# Nanobody design against a 4Fe-4S ferredoxin-type domain-containing protein

The target was a 4Fe-4S ferredoxin-type domain-containing protein from unclassified Elusimicrobiota.

Target sequence: MTSEQLRMLAALMEIELEFLEECVRCGAVCLEEQPESGPELTPAQLARLRRLQRLCRSLDIDVFAGCIIVDLLDRMDELQSELQRRRGRDESSFGSAGAPPD

Starting nanobody, numbered sequentially along the chain: QVQLQESGGGLVQAGGSLRLSCAASGSSISNDAVGWYRQAPGKQRELVAAILSDGTTLYANSVKGRFTISRDNAANTVYLQMNSLKPEDTAVYYCNVVRFEDPDVTPSYWGQGTQVTVSS

Backbone model:
Amino acid sequence: MTSEQLRMLAALMEIELEFLEECVRCGAVCLEEQPESGPELTPAQLARLRRLQRLCRSLDIDVFAGCIIVDLLDRMDELQSELQRRRGRDESSFGSAGAPPD
Amino acid sequence: QVQLQESGGGLVQAGGSLRLSCAASGSSISNDAVGWYRQAPGKQRELVAAILSDGTTLYANSVKGRFTISRDNAANTVYLQMNSLKPEDTAVYYCNVVRFEDPDVTPSYWGQGTQVTVSS
């Protein structure tokens, strides 16, 4: 993605350019091109970036620190979901553990 | 929910003009950001013009001075006026509406695309 395209994408999504650049550098978003979508933010990526931006502004912290917090919160949600599945019933049987291709 | 319909594409000779329309239905897009992308065969999709929620317009350098994005809120439609067209402008053009309604959900809507072909 060219720097011009990154600037325009930041503006279209109403994200500060320096914030978006830092998010890419920290790995909070991957702007690697996809065949079907090209150089764009998916709705999920945009939602994540906006949550991160609100967090950084609310706590007056940099993006790197915000990324760590968001990753930890995501991990906590995953663990809580796993605990809920185990408490409900251990009936989730899967016939296979097929891996996605790649 | 918003449905988008692009129109106005076609075949035009170099130096000609076309006006693309992105007509929205379902709800108003007057407060949304809208971008026009294009994708030529074998190339990456690129953002060429945008009109922001506050009315600010942006253009890629390759189209600056030739393309004009505008919004007609009464018609719930965004336009891309394309002048002085060049063969390198040949692409499928897509409109994209970005809505900032919910901090945890940022819906994005796409049209089906309209073909623009510029012959030498």
């Amino acid at each position: 993605m060219t720097s011009e395209q990154l600037r325009m994408l930041a503006a279209l999504m109403e994200i500060e350019l320096e914030f978006l650049e830092e998010c890419v550098r920290c790995g909070a978003v991957c702007l690697e091109e996809q065949p079907e979508s090209g150089p764009e933010l998916t709705p999920a990526q945009l939602a994540r970036l906006r949550r991160l931006q609100r967090l950084c502004r609310s706590l007056d912290i940099d993006v790197f620190a915000g990324c760590i917090i968001v990753d930890l919160l995501d991990r906590m949600d995953e663990l809580q979901s796993e605990l809920q599945r185990r408490r409900g019933r251990d009936e989730s049987s899967f016939g296979s553990a097929g891996a996605p291709p790649d | 929910q918003v449905q988008l319909q692009e129109s106005g594409g076609g075949l035009v000779q170099a130096g000609g003009s076309l006006r693309l329309s992105c007509a929205a239905s379902g709800s108003s897009i007057s407060n949304d950001a809208v971008g026009w992308y294009r994708q030529a065969p074998g190339k990456q999709r690129e953002l060429v013009a945008a009109i922001l929620s506050d009315g600010t317009t942006l253009y890629a350098n390759s189209v600056k001075g030739r393309f004009t994005i505008s919004r007609d809120n009464a018609a719930n439609t965004v336009y891309l006026q394309m002048n002085s067209l060049k063969p390198e402008d040949t692409a499928v053009y897509y409109c994209n509406v970005v809505r900032f309604e919910d901090p945890d959900v940022t819906p994005s809507y796409w049209g089906q695309g309209t073909q623009v072909t510029v012959s030498s």

Nothing was measured; all structures and outcomes here are computed predictions.

## 1. A33I+L52I+V98F

A33I+L52I+V98F was predicted to bind far worse than the starting design. Binder A33 and V98 had rested against target L12, and binder L52 against target A11. The variant could not be placed reliably, so crowding around target L12 was only a possible explanation.

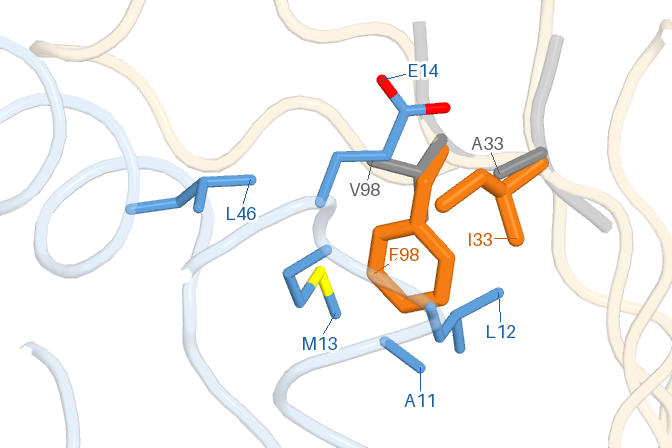
V98F and A33I overlaid on the earlier pose near target L12 and M13, with old side chains gray, new ones orange and target residues blue. Here and below, any dashes link polar atoms that lie close in one sampled model; only those that persist from model to model count as bonds in the text.

## 2. V34L+Y59M+F100H

V34L+Y59M+F100H left predicted binding about the same, and the start remained the working design. Binder H100 traded packing against target R50 for contact with target M13 and E14 and a hydrogen bond to the L12 backbone, perhaps an even exchange. The other mutated positions stayed peripheral.

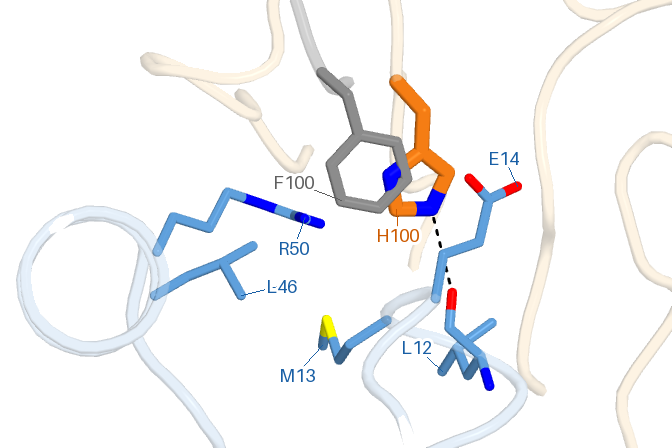
F100H beside target L12, M13, E14 and R50.

## 3. L52I+F100W+D104N

Predicted binding also held level with L52I+F100W+D104N, which was not kept. Binder W100 only grazed target R50, and N104 lost the salt bridge to target R54. New contacts from binder I52 and S53 to target E14 may have compensated.

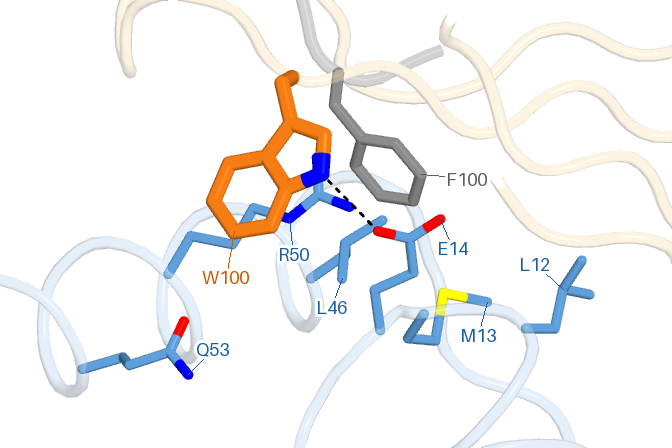
F100W near target R50 and Q53.

## 4. A33N+L58Q+T106F

A33N+L58Q+T106F was predicted to bind better and became the working design. Binder N33 added hydrogen bonds to target E14 and the L12 backbone. F106 lay against target L46 and R50, filling space that threonine had hardly reached, while Q58 stayed marginal. Either the amide or the aromatic ring could have supplied the gain.

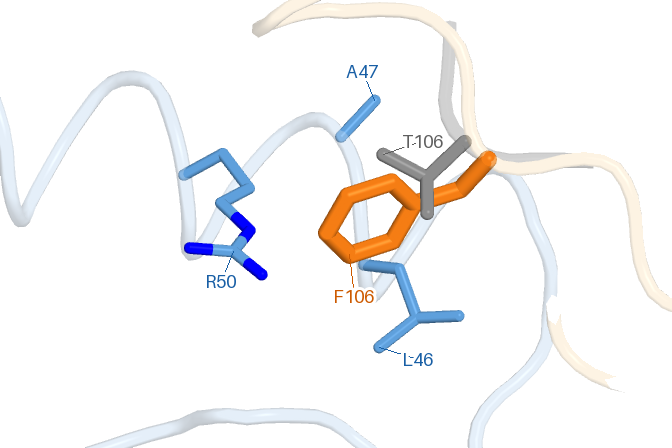
T106F beside target L46, A47 and R50.

## 5. N33P+Q58L+F106L

With N33P+Q58L+F106L, the nanobody was predicted to bind worse. Proline still touched target L12 and E14 but could not donate asparagine's hydrogen bonds, and binder L106 lost the packing against target L46 and R50. Both losses plausibly mattered; binder position 58 changed little.

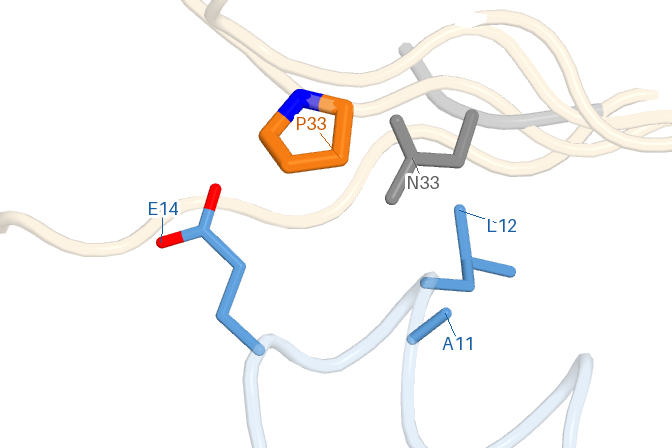
N33P near target A11, L12 and E14.

## 6. Y59T+F100L+D104T

Y59T+F100L+D104T made little difference to predicted binding and was set aside. Binder L100 kept contact with target E14 but not M13, and T104 gave up the salt bridge to target R54. T59 remained peripheral. That bridge appeared dispensable, although new packing by binder Y37 and Q58 could have masked a cost.

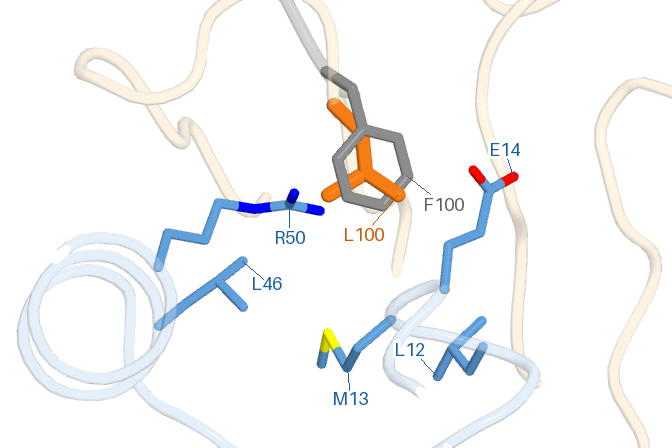
F100L beside target M13 and E14.

## 7. P107Y

The single mutation P107Y was predicted to bind better and was carried forward. Neither residue touched the target consistently, so the effect was presumably indirect, through the shape of CDR3. Binder Y37 and P103 gained hydrogen bonds to target P39 and R50, respectively, and binder F100 reached target L46. Meanwhile, binder R45 lost its salt bridge to target E40, and F106 left target R50.

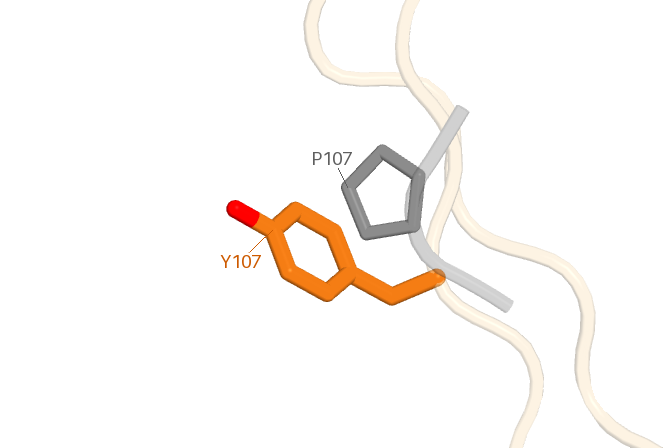
P107Y, with no target residue near enough to draw.

## 8. N33H+F100R+D104N

N33H+F100R+D104N was predicted to bind far worse. Binder R100 formed a salt bridge with target E14 but abandoned target M13 and L46. H33 lost the hydrogen bond to the target's L12 backbone, and N104 lost the salt bridges to target R50 and R54. The new charge pair apparently could not offset these losses.

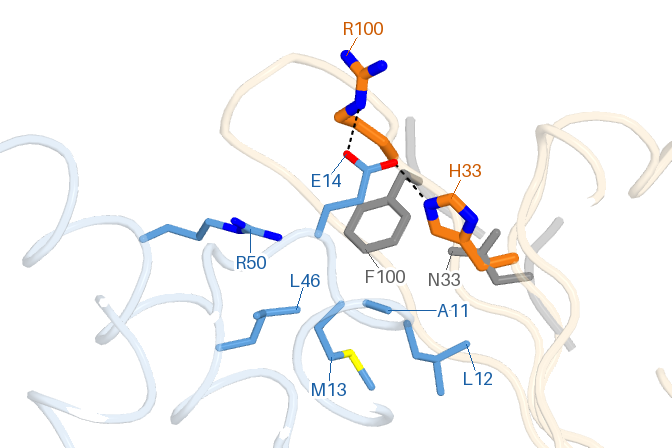
F100R and N33H among target L12, M13, E14 and L46.

## 9. L52R+Q58V+V105T

L52R+Q58V+V105T, predicted to bind better, became the working design. Binder V58 exchanged a hydrogen bond to target R7 for nonpolar contact with target M8 and A11. Position 52 shifted from target A11 to E14, without a salt bridge, and binder A50 reached target L12. T105 made no lasting contact. Closer CDR2 packing was a likely cause, though no mutation was isolated.

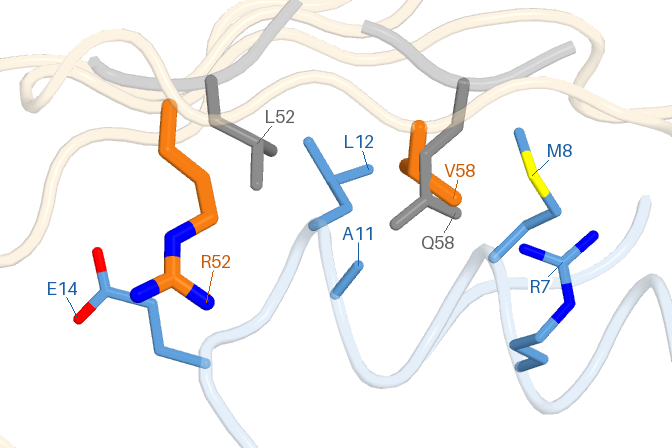
Q58V and L52R near target R7, M8, A11 and E14.

## 10. R52S+Y59W+F100S

Predicted binding was worse for R52S+Y59W+F100S. Neither serine held on to the target, removing these positions' packing against target M13, E14 and L46, and binder W59 lost the backbone hydrogen bond to target R7. Serine was probably too short to span these gaps.

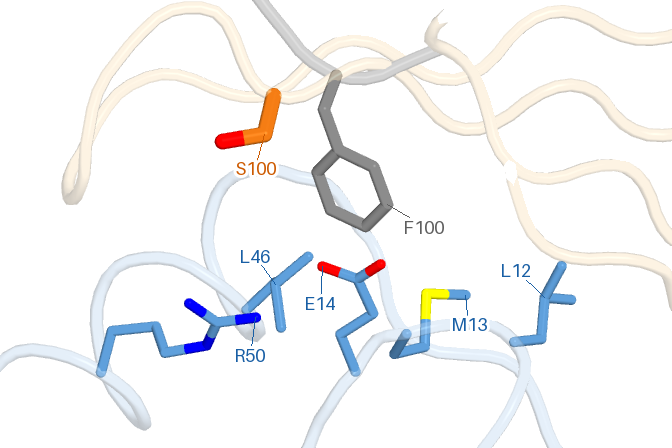
F100S near target M13, E14 and L46.

## 11. G35R+R52K+P103F

The G35R+R52K+P103F variant was predicted to bind far worse. No dependable complex emerged, leaving no new contacts to interpret. Binder G35 had sat just within reach of target L12, where a long, charged arginine may not have fitted.

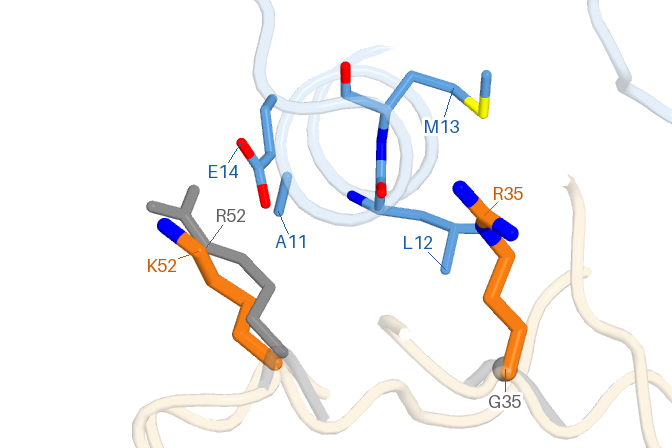
R52K and G35R overlaid on the earlier pose near target L12 and E14.

## 12. N33S+F106T+Y107E

N33S+F106T+Y107E was predicted to bind worse. Binder F106 had covered target M13, T42, P43 and L46; threonine kept only the L46 packing and hydrogen-bonded to the P43 backbone. Binder S33 lost the hydrogen bond to target E14, and E107 stayed off the interface. Reduced nonpolar coverage may have contributed.

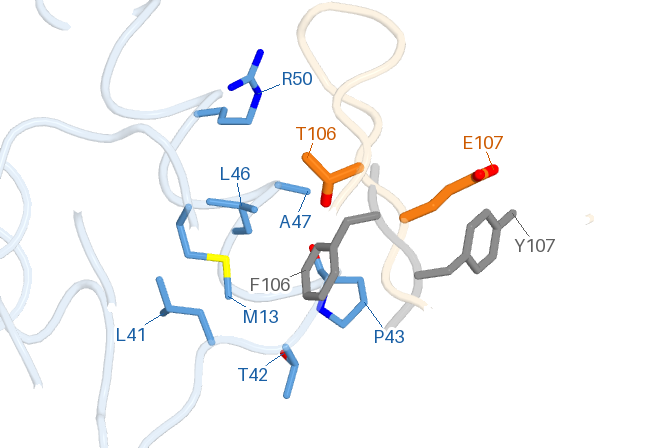
F106T and Y107E with target M13, T42, P43 and L46.

## 13. G35L+V98I+D104H

Far worse binding was predicted for G35L+V98I+D104H. Its placement was too uncertain to assign contacts. Binder G35 and V98 had both bordered target L12, suggesting that larger side chains crowded it, though replacing D104 beside target R50 and R54 could also have contributed.

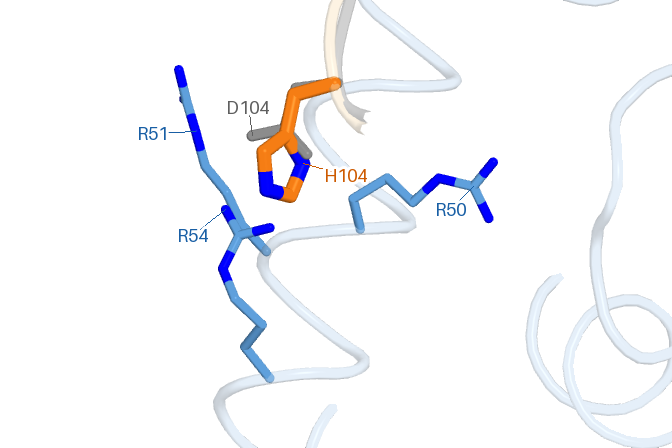
D104H overlaid on the earlier pose near target R50, R51 and R54.

## 14. R52A+V58L+F106D

R52A+V58L+F106D was predicted to bind far worse. Binder D106 paired with target R50 but surrendered the ring's broad packing. A52 no longer reached target E14, and L58 lost target M8. A salt bridge again seemed a poor substitute for nonpolar contact.

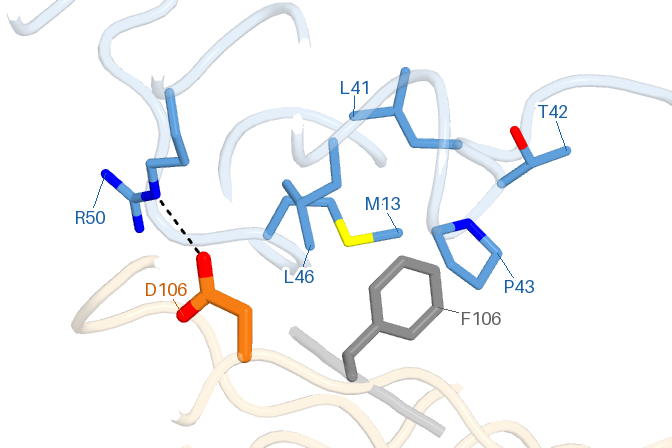
F106D near target M13, P43, L46 and R50.

## 15. N33S+G35A+F100N

With N33S+G35A+F100N, predicted binding was far worse. Binder A35 pressed against target L12, while binder L47 lost that contact and S33 lacked the hydrogen bond to its backbone. Even a methyl group may have disturbed this pocket. However, binder N100 also exchanged its predecessor's packing for a hydrogen bond to target R50.

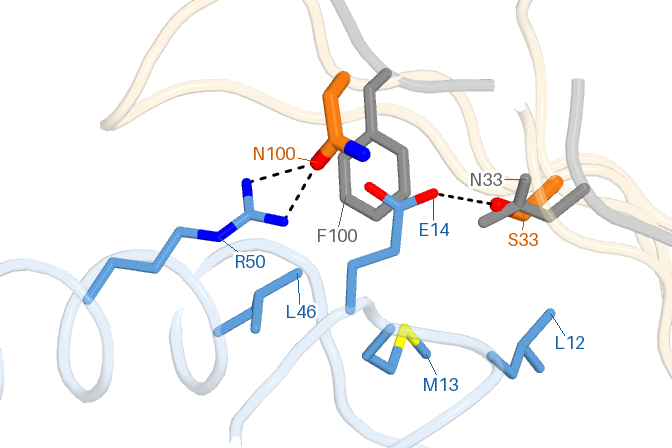
F100N and N33S among target L12, E14 and R50.

## 16. V58I+V98F+P103G

V58I+V98F+P103G was predicted to bind far worse. Binder I58 and F98 kept the same partners, but G103 lost the backbone hydrogen bond to target R50, and binder Y37 detached from target L12 and P39. The bulkier F98 may have displaced the target, or glycine may have loosened CDR3.

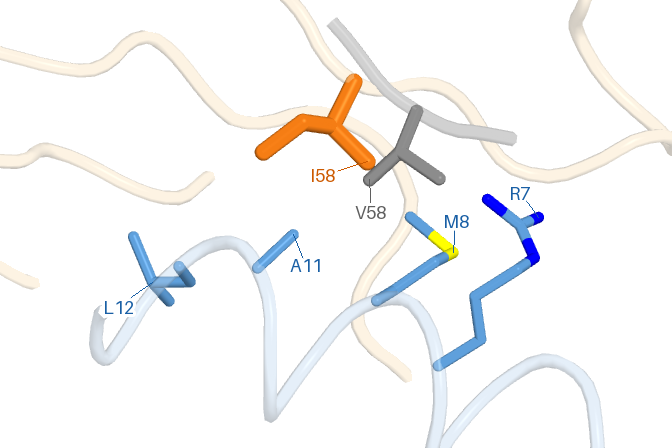
V58I beside target M8 and A11.

## 17. G35Y

G35Y alone was predicted to bind far worse. No credible bound arrangement was found. This isolated binder position 35 and supported the inference that glycine, lacking a side chain, left room for target L12.

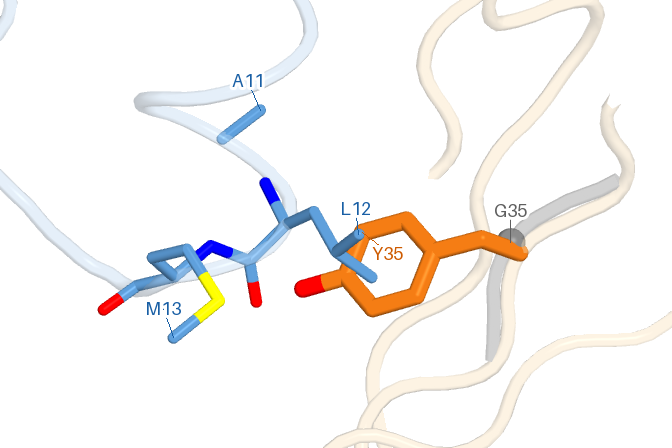
G35Y overlaid on the earlier pose near target A11, L12 and M13.

## 18. D104S

D104S was predicted to bind about as well as the working design and was not adopted. Serine still lay against target R50 and replaced the salt bridge to target R54 with a hydrogen bond, suggesting that negative charge was unnecessary here.

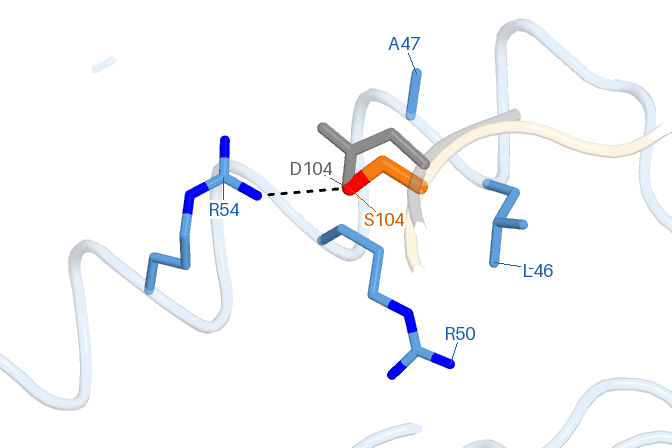
D104S beside target R50 and R54.

## 19. Y59D+N96H+F100Y

Y59D+N96H+F100Y left predicted binding essentially unchanged and was not kept. Binder Y100 preserved packing against target M13 and L46, adding hydrogen bonds to target R50 and the M13 backbone. D59 retained the hydrogen bond to target R7, which used the binder's backbone, and H96 only brushed the target.

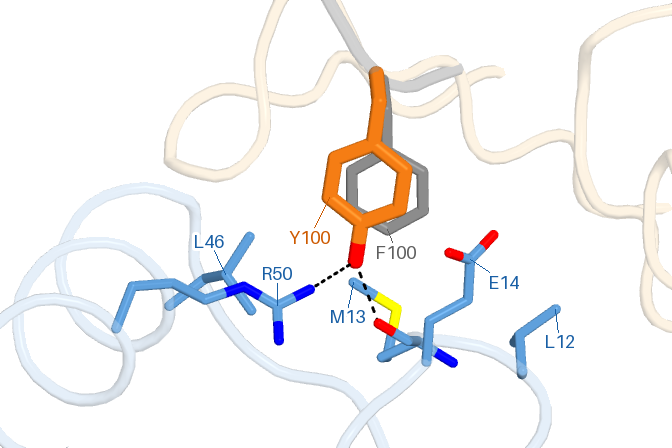
F100Y among target M13, L46 and R50.

## The final design and what the predictions favor

The best design was variant 9, carrying A33N+L52R+L58V+V105T+T106F+P107Y. It was predicted to bind far better than the start, with moderate confidence in the modelled interface.

Final sequence: QVQLQESGGGLVQAGGSLRLSCAASGSSISNDNVGWYRQAPGKQRELVAAIRSDGTTVYANSVKGRFTISRDNAANTVYLQMNSLKPEDTAVYYCNVVRFEDPDTFYSYWGQGTQVTVSS

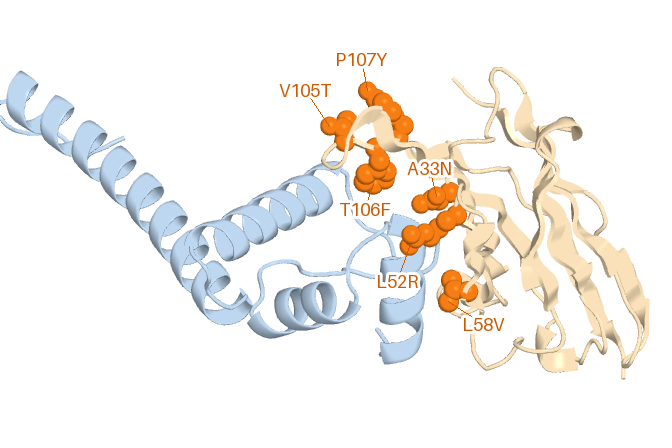
The final complex, with the target pale blue, the binder pale orange and side chains that differ from the start as orange spheres.

The predictions favored a snug pocket for target L12, lined by binder Y37, L47, A50 and V98, with G35 leaving room. Around it, they favored N33 for hydrogen bonds to target L12 and E14, and a compact, nonpolar V58 against target M8 and A11. Binder N61 and L47 held target E4 and Q5 but were never varied.

In CDR3, the favored design placed F100 and F106 against target M13 and L46, with Y107 apparently helping indirectly. Variants with aromatic residues or leucine at binder position 100 held level, and position 104 did not need a charge.

The predictions argued against enlarging binder G35 or V98, shrinking F106, or putting serine, asparagine or arginine at position 100. Among these, only G35Y was tested alone, so the other cautions rest on combined mutations.